# Design review of a minibinder against a Nocardia DUF4288 protein

The starting design was a 90-residue minibinder that lay with its first strand paired to a strand of the target, a DUF4288 domain-containing protein from Nocardia. All structures, and all verdicts on whether an edit helped, harmed or preserved binding, were computed rather than measured.

Target sequence: MAKSPYIAITLFKFTSDAPDHVPLYREDTTLVYAESEEEARELAEVNFRSDEGSYKNEAGDSITVTPTAIIDVTASLTSDLSEGGDLYSRHFRDFEAYSKWETLLDD

Starting binder: GEMLKLRFMAQENPDGTVVPWAQVERGPNDGPRPVQLPAFNERDDSEENRAAKRRFRALKSRARAILARAARTGDKDRAFRELVALLESN

A model of the two together, with the target as the first chain:
Amino acid sequence: MAKSPYIAITLFKFTSDAPDHVPLYREDTTLVYAESEEEARELAEVNFRSDEGSYKNEAGDSITVTPTAIIDVTASLTSDLSEGGDLYSRHFRDFEAYSKWETLLDD
Amino acid sequence: GEMLKLRFMAQENPDGTVVPWAQVERGPNDGPRPVQLPAFNERDDSEENRAAKRRFRALKSRARAILARAARTGDKDRAFRELVALLESN
């Protein structure tokens, strides 16, 4: 039985114990192959949770990655793009900016 | 790899400026480094800033359309190259 493609959208929050760190948010859009939407959602859930963890950046700050939400799992992307403003607002409301480099250095 | 992943990341500076990054990967560590995208200000209600926000949303829309086409056609390699080119052009 052939698998079908699905698009999963997931959100993550990056936080630090550094006193001046501003949270960074990441939105992933992932092409997932599954035999059904239910299976695709299960695979997205596993992948979503697997990114949870902590690491140290070059400055020695502890960075924690917290999976925050699975926004959508669908065969189409069009609905999320039409509502980008609402997703955008949620995505950026908790921001305090300081260390832009940390997301580039730890991949 | 087995997957194609499109990532958008952002931080908001104390003055309200948002600097986004984007990345596309075909698998763990298989893809270019994140690309910094043009900034905008979350608190600025000027027409120039609203246009910058619209450009960011339009970029996301175009990138996701490329990914959706890859899902329908199965041609992930072409989609990867197109996404890299799209992100680097901004």

Binder residues L4, L6, F8 and A10 formed backbone hydrogen bonds with target L31, T29, E27 and Y25, respectively. Binder R7 made a salt bridge to target D28, despite lying near the target's like-charged R26. From the binder's first helix, K60 and R64 paired with target E27, while L67 and A71 covered a largely nonpolar target patch of P5, I7, T29 and L31. Each candidate was made by editing the best binder so far, called the reference, and was compared with it.

1. A to E at position 68 left the ranking about the same. In the first helix, alanine had grazed target L77, whereas glutamate rested against target L81. The exchange brought no evident benefit and was not kept.

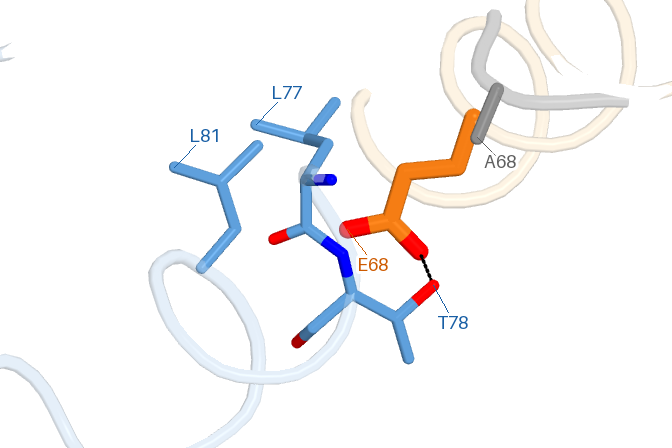
A to E at position 68, with the old side chain gray, the new one orange, and target L77, T78 and L81 blue. Each close-up shows one of several predicted models, with close polar atoms joined by dashes; the discussion ignores those that don't recur across predictions.

2. With Q to N at position 23, the candidate ranked better and became the reference. Neither amide, on the second strand, held a steady target contact, so local contacts did not explain the gain. Elsewhere, binder R57 met target L105, and binder R64 switched its hydrogen bond from target T29 to Y88.

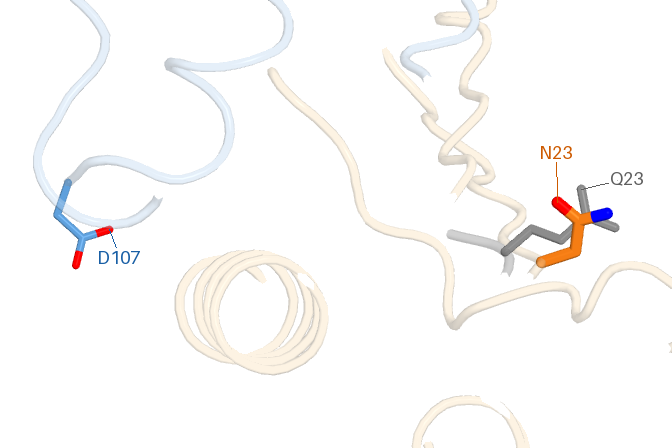
Q to N at position 23, shown with target D107.

3. K to E at position 5 and K to A at position 60 ranked far worse, and the binder could not be placed reliably. Binder K5 had lain against target D28 and T30 and hydrogen-bonded to N47; binder K60 had formed salt bridges with target E27 and E102. Removing positive charge from this acidic neighbourhood probably hurt, though neither edit was isolated.

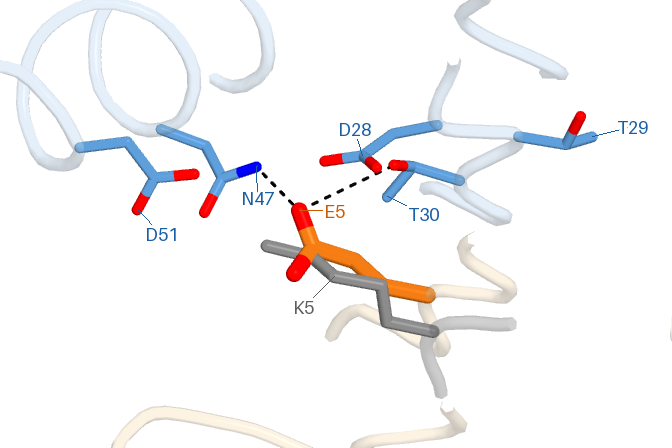
K to E at position 5, with target D28, T30, N47 and D51.

4. After A to E at position 10, the modelled interface deteriorated. The backbone bond to target Y25 survived, but contact with target W101 vanished, the binder shifted, and its Q11 lost a hydrogen bond to target V22. A longer, charged side chain may have fitted this strand position poorly.

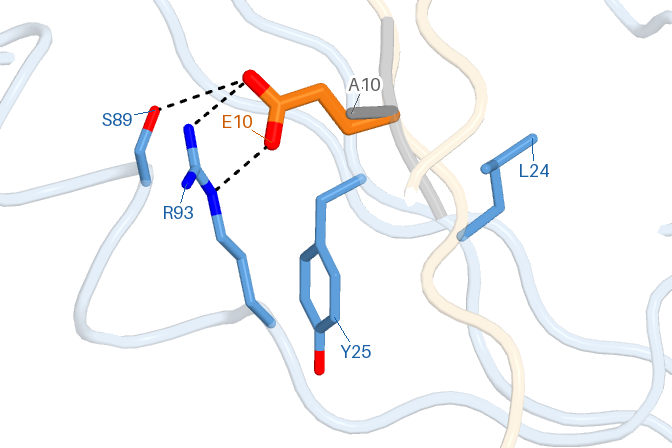
A to E at position 10 near target Y25, S89 and R93, with the old binder overlaid on the new pose.

5. Q to F at position 11 with A to L at position 71 made the design far less likely to bind, by the model. No dependable pose emerged. Binder Q11 had hydrogen-bonded to the backbone of target V22, which a phenylalanine side chain cannot do, and leucine may have crowded target P5. Either could have been responsible.

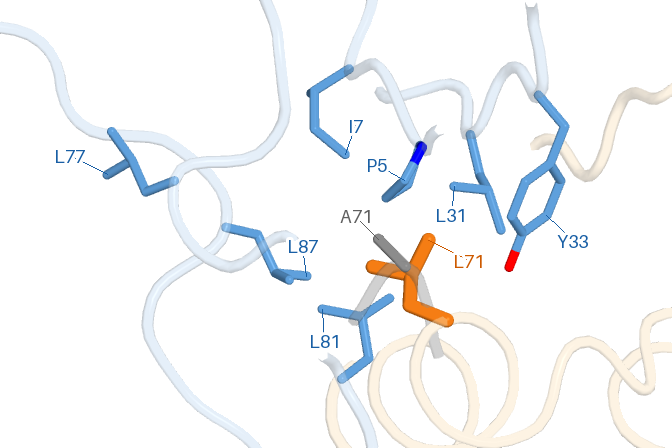
A to L at position 71, with target P5, I7, L31 and L77.

6. K to L at position 53 and L to M at position 67 improved the modelled interface, and both first-helix edits were carried forward. Position 53 gave up a faint contact with target L104. Position 67 stayed against target I7 and T29 and traded L31 for T30, while binder L6 settled against target T29 and binder G74 gained a backbone hydrogen bond to target Y33. Flexible methionine may have eased the fit, but the credit could not be divided.

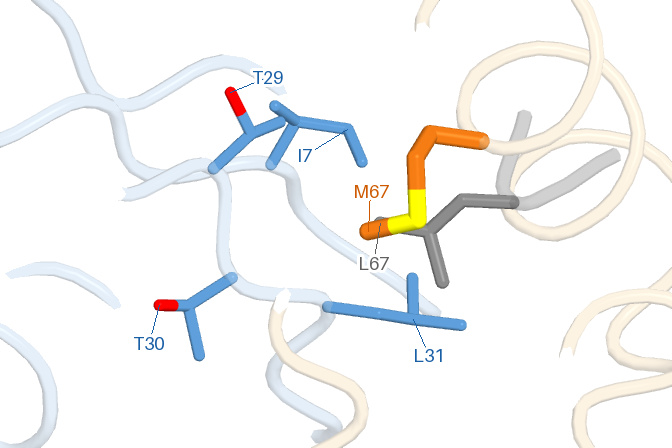
L to M at position 67, with target I7, T29, T30 and L31.

7. E to R at position 42 ranked about level with the reference, which stayed. Glutamate in this loop had no lasting partner; arginine reached target T103 and L104 and hydrogen-bonded to the T103 backbone as the pose shifted. The added contacts brought no predicted advantage.

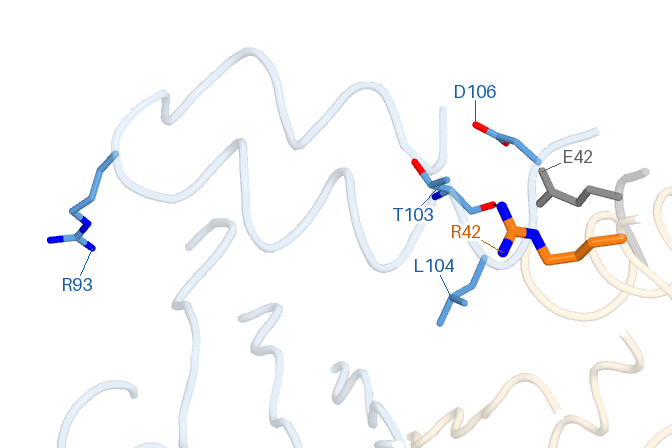
E to R at position 42, with target R93, T103 and L104.

8. M to F at position 9 gave a new reference that was more likely to bind, by the model. Methionine on the paired strand had touched target R26, and the ring spanned both L24 and R26. Broader cover of their aliphatic surfaces plausibly outweighed the contacts lost as the binder moved, including those of its M67 and A71 with target I7.

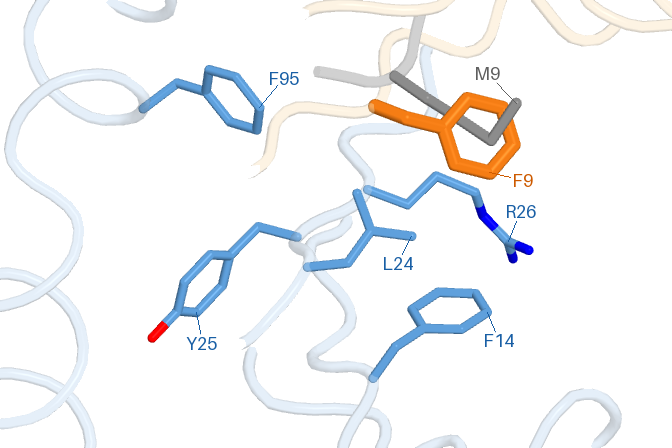
M to F at position 9, with target F14, L24, R26 and F95.

9. The candidate with P to L at position 14 and A to V at position 71 ranked far worse and lacked a trustworthy pose. The loop proline had only brushed target V22, whereas the alanine had nestled against target P5 and L77. Branched valine may have been too bulky there, or the loop may have needed proline's rigidity.

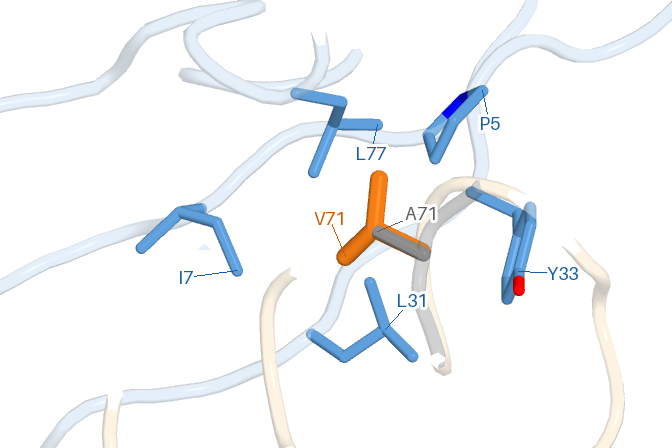
A to V at position 71 near target P5, I7 and L77, with the variant overlaid on the earlier pose.

10. With N to R at position 13 and A to F at position 71, the modelled interface deteriorated sharply. Position 13 lost a marginal contact with target V22. Binder F71 reached widely, including to target Y6, I7 and T78, but the binder shifted and its K76 left target L31. The ring may have made room by displacing the helix, although it was not tested alone.

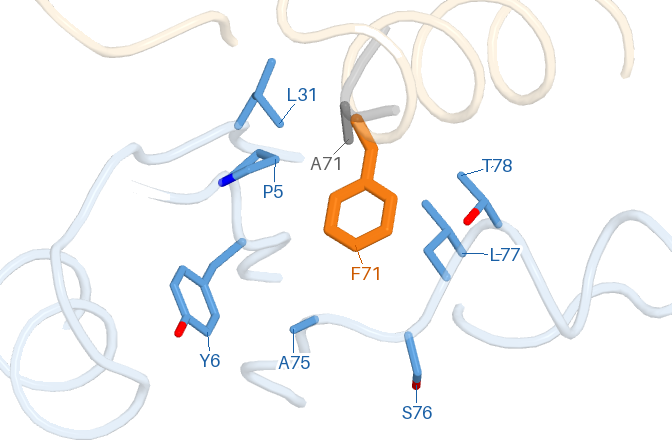
A to F at position 71, with target P5, Y6, L31 and T78.

11. L to R at position 6 plus F to Y at position 9 ranked far worse, leaving the binder's placement uncertain. Binder L6 had paired with and leaned on target T29, and binder F9 had covered target L24 and R26. Both edits added polarity to the paired strand, where nonpolar side chains seemed to suit these positions.

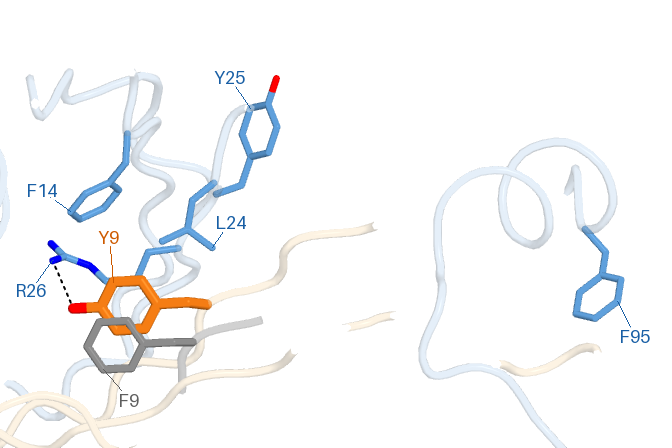
F to Y at position 9, with target F14, L24, R26 and F95.

12. R to Y at position 7 and P to L at position 14 left the candidate much less likely to bind, by the model, with no credible pose. Tyrosine could not replace binder R7's salt bridges to target D28 and D51. That was a plausible cause, though the loop edit may have contributed.

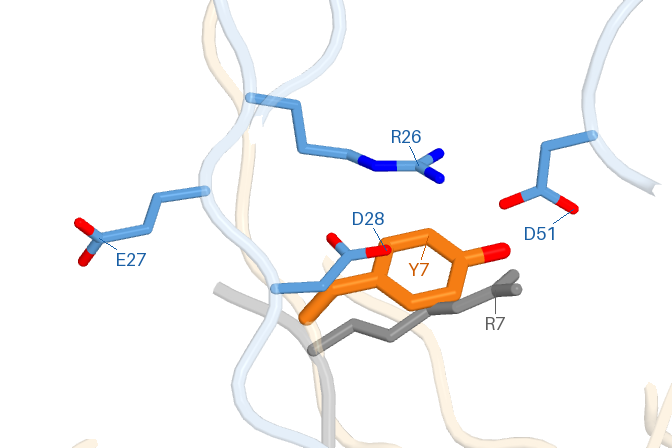
R to Y at position 7, with target R26, D28 and D51.

13. F to A at position 56 with M to Q at position 67 ranked far worse, and the complex could not be modelled confidently. Binder M67 had lain on target T29 and T30, where glutamine may have been too polar. Binder F56 had no steady target contact in the reference, but might have supported the binder's own fold.

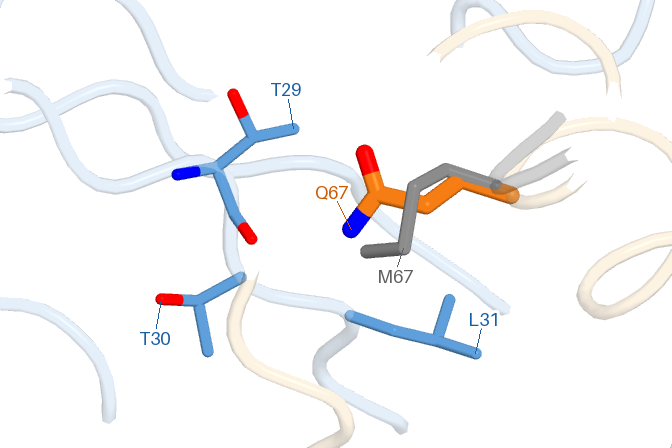
M to Q at position 67 near target T29, T30 and L31, with the variant overlaid on the earlier pose.

14. E to R at position 42, now in a binder carrying F9, again left the ranking essentially unchanged. Arginine engaged target T103 and L104 as before, and the shifted binder also met target L105 and D106. Extra contact with this end of the target seemed to count for little, and the edit was dropped.

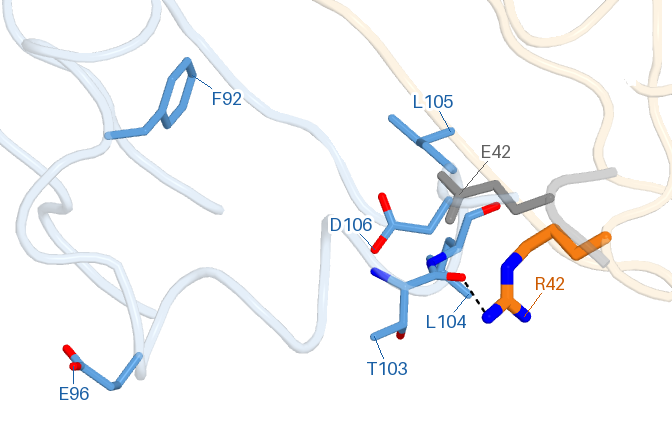
E to R at position 42, with target T103, L104, L105 and D106.

15. When R to Y at position 7 accompanied E to A at position 42, the modelled interface deteriorated greatly. Tyrosine still touched target R26 and D28, but the salt bridges to D28 and D51 were gone. In the shifted pose, binder K5 paired with target D28 and let go of N47. Position 42 had no steady contact either way, pointing to the lost arginine without proving it responsible.

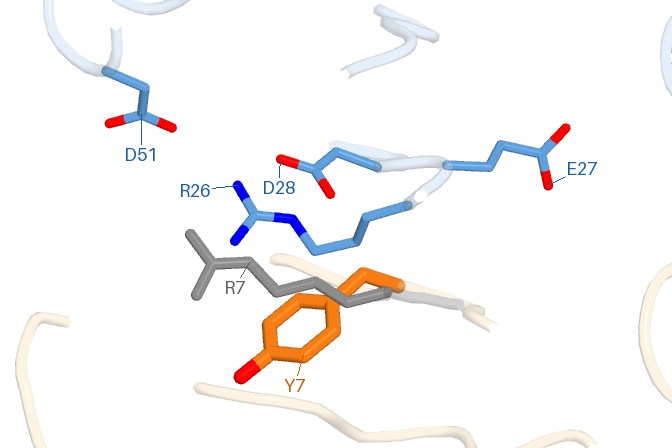
R to Y at position 7, with target R26, E27, D28 and D51.

16. F to M at position 9 and E to L at position 42 ranked worse. Methionine retained contact with target L24 and R26, and leucine found no partner. The pose moved, however, separating binder K5 from target N47 and breaking binder R7's salt bridge to target D51. The result fitted the earlier preference for phenylalanine.

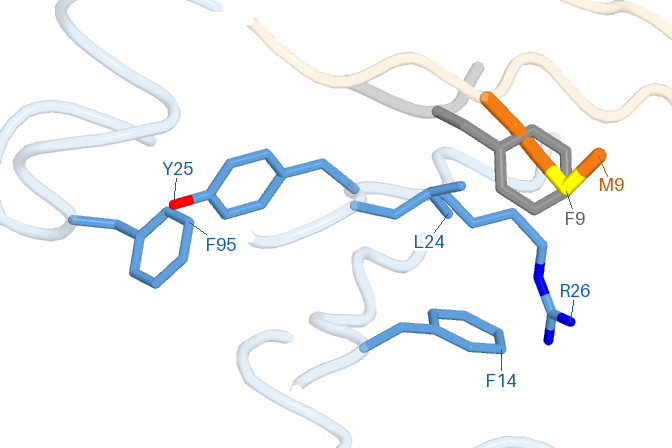
F to M at position 9, with target L24, Y25 and R26.

17. L to F at position 4 and P to V at position 20 ranked better, and both entered the reference. Binder F4, just before the first strand, kept its backbone bond to target L31 and added nonpolar contact with it. Binder V20, on the second strand, only skimmed target Y88. Binder F8 and A10 also closed on target Y88, with A10 reaching target F92. Either edit could have promoted this packing.

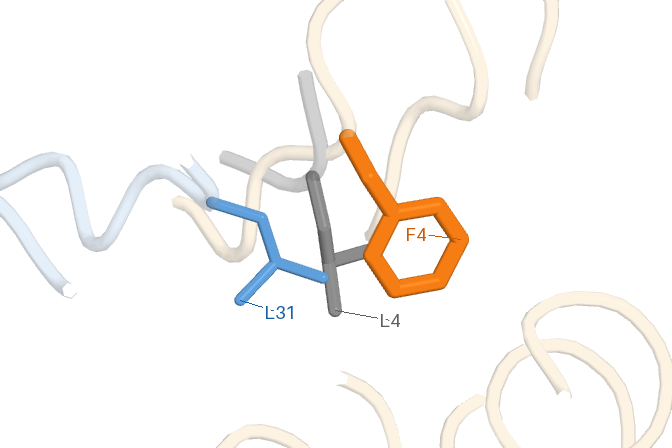
L to F at position 4, with target L31.

18. A to P at position 65 and A to K at position 71 made binding far less likely, by the model, and no reliable pose remained. Binder A65 had no steady target contact, but proline could have disrupted its helix. Lysine brought bulk and charge where alanine had lightly touched target P5, L31, Y33 and L77.

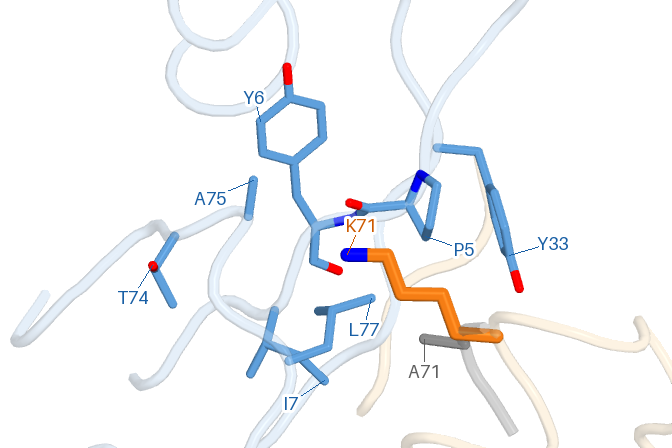
A to K at position 71 near target P5, Y33 and L77, with the variant overlaid on the earlier pose.

19. K to Y at position 76 ranked far worse. On the second helix, tyrosine turned glancing contacts with target L31 and Y33 into close ones and hydrogen-bonded to Y33. Yet the binder shifted, and its F8 and A10 lost their contacts with the target's Y88 and F92 patch. The local gain apparently cost more valuable packing elsewhere.

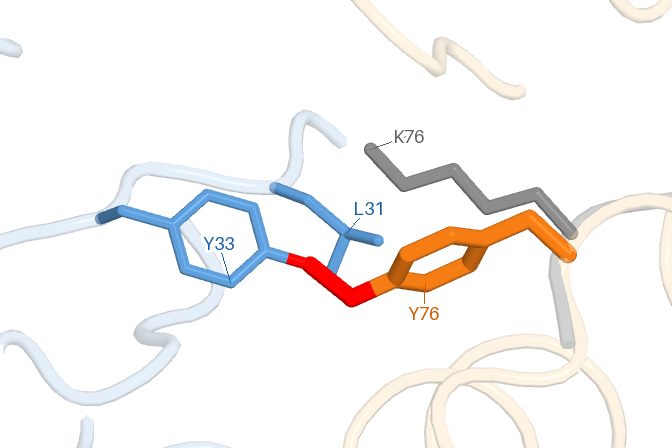
K to Y at position 76 near target L31 and Y33, with the old binder overlaid on the new pose.

The best design was candidate 17, which carried F4, F9, V20, N23, L53 and M67. It ranked far better than the start, and its interface was predicted with confidence.

Final binder: GEMFKLRFFAQENPDGTVVVWANVERGPNDGPRPVQLPAFNERDDSEENRAALRRFRALKSRARAIMARAARTGDKDRAFRELVALLESN

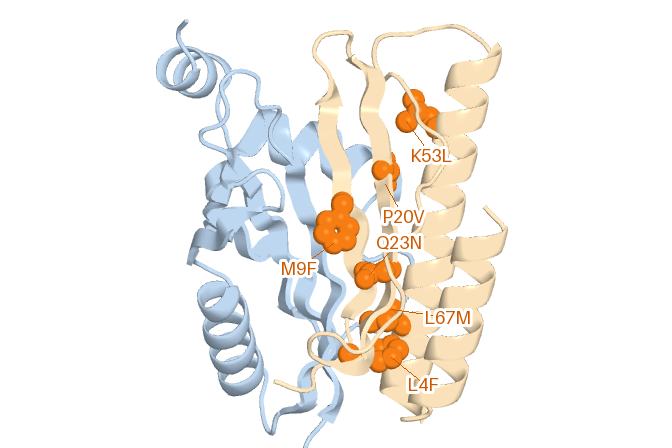
The final complex, with the target pale blue, the binder pale orange and side chains that differ from the start as orange spheres.

The predictions favored a binder strand paired along target Y25 to L31, with nonpolar side chains at binder positions 4, 6, 8 and 9, phenylalanine being preferred at 9. A small alanine at position 10 suited the space by target Y88 and F92. Positive side chains met the target's acids: binder K5 and R7 at target D28, R7 also at target D51, and binder K60 and R64 at target E27. The first helix fared best with methionine at position 67 and alanine at 71; every larger residue at 71 ranked far worse, though always alongside another edit. The predictions argued against removing those salt bridges, adding charge at binder positions 6 or 10, or placing tyrosine at 76, and they gave no reward for reaching toward target T103 and L104 from position 42.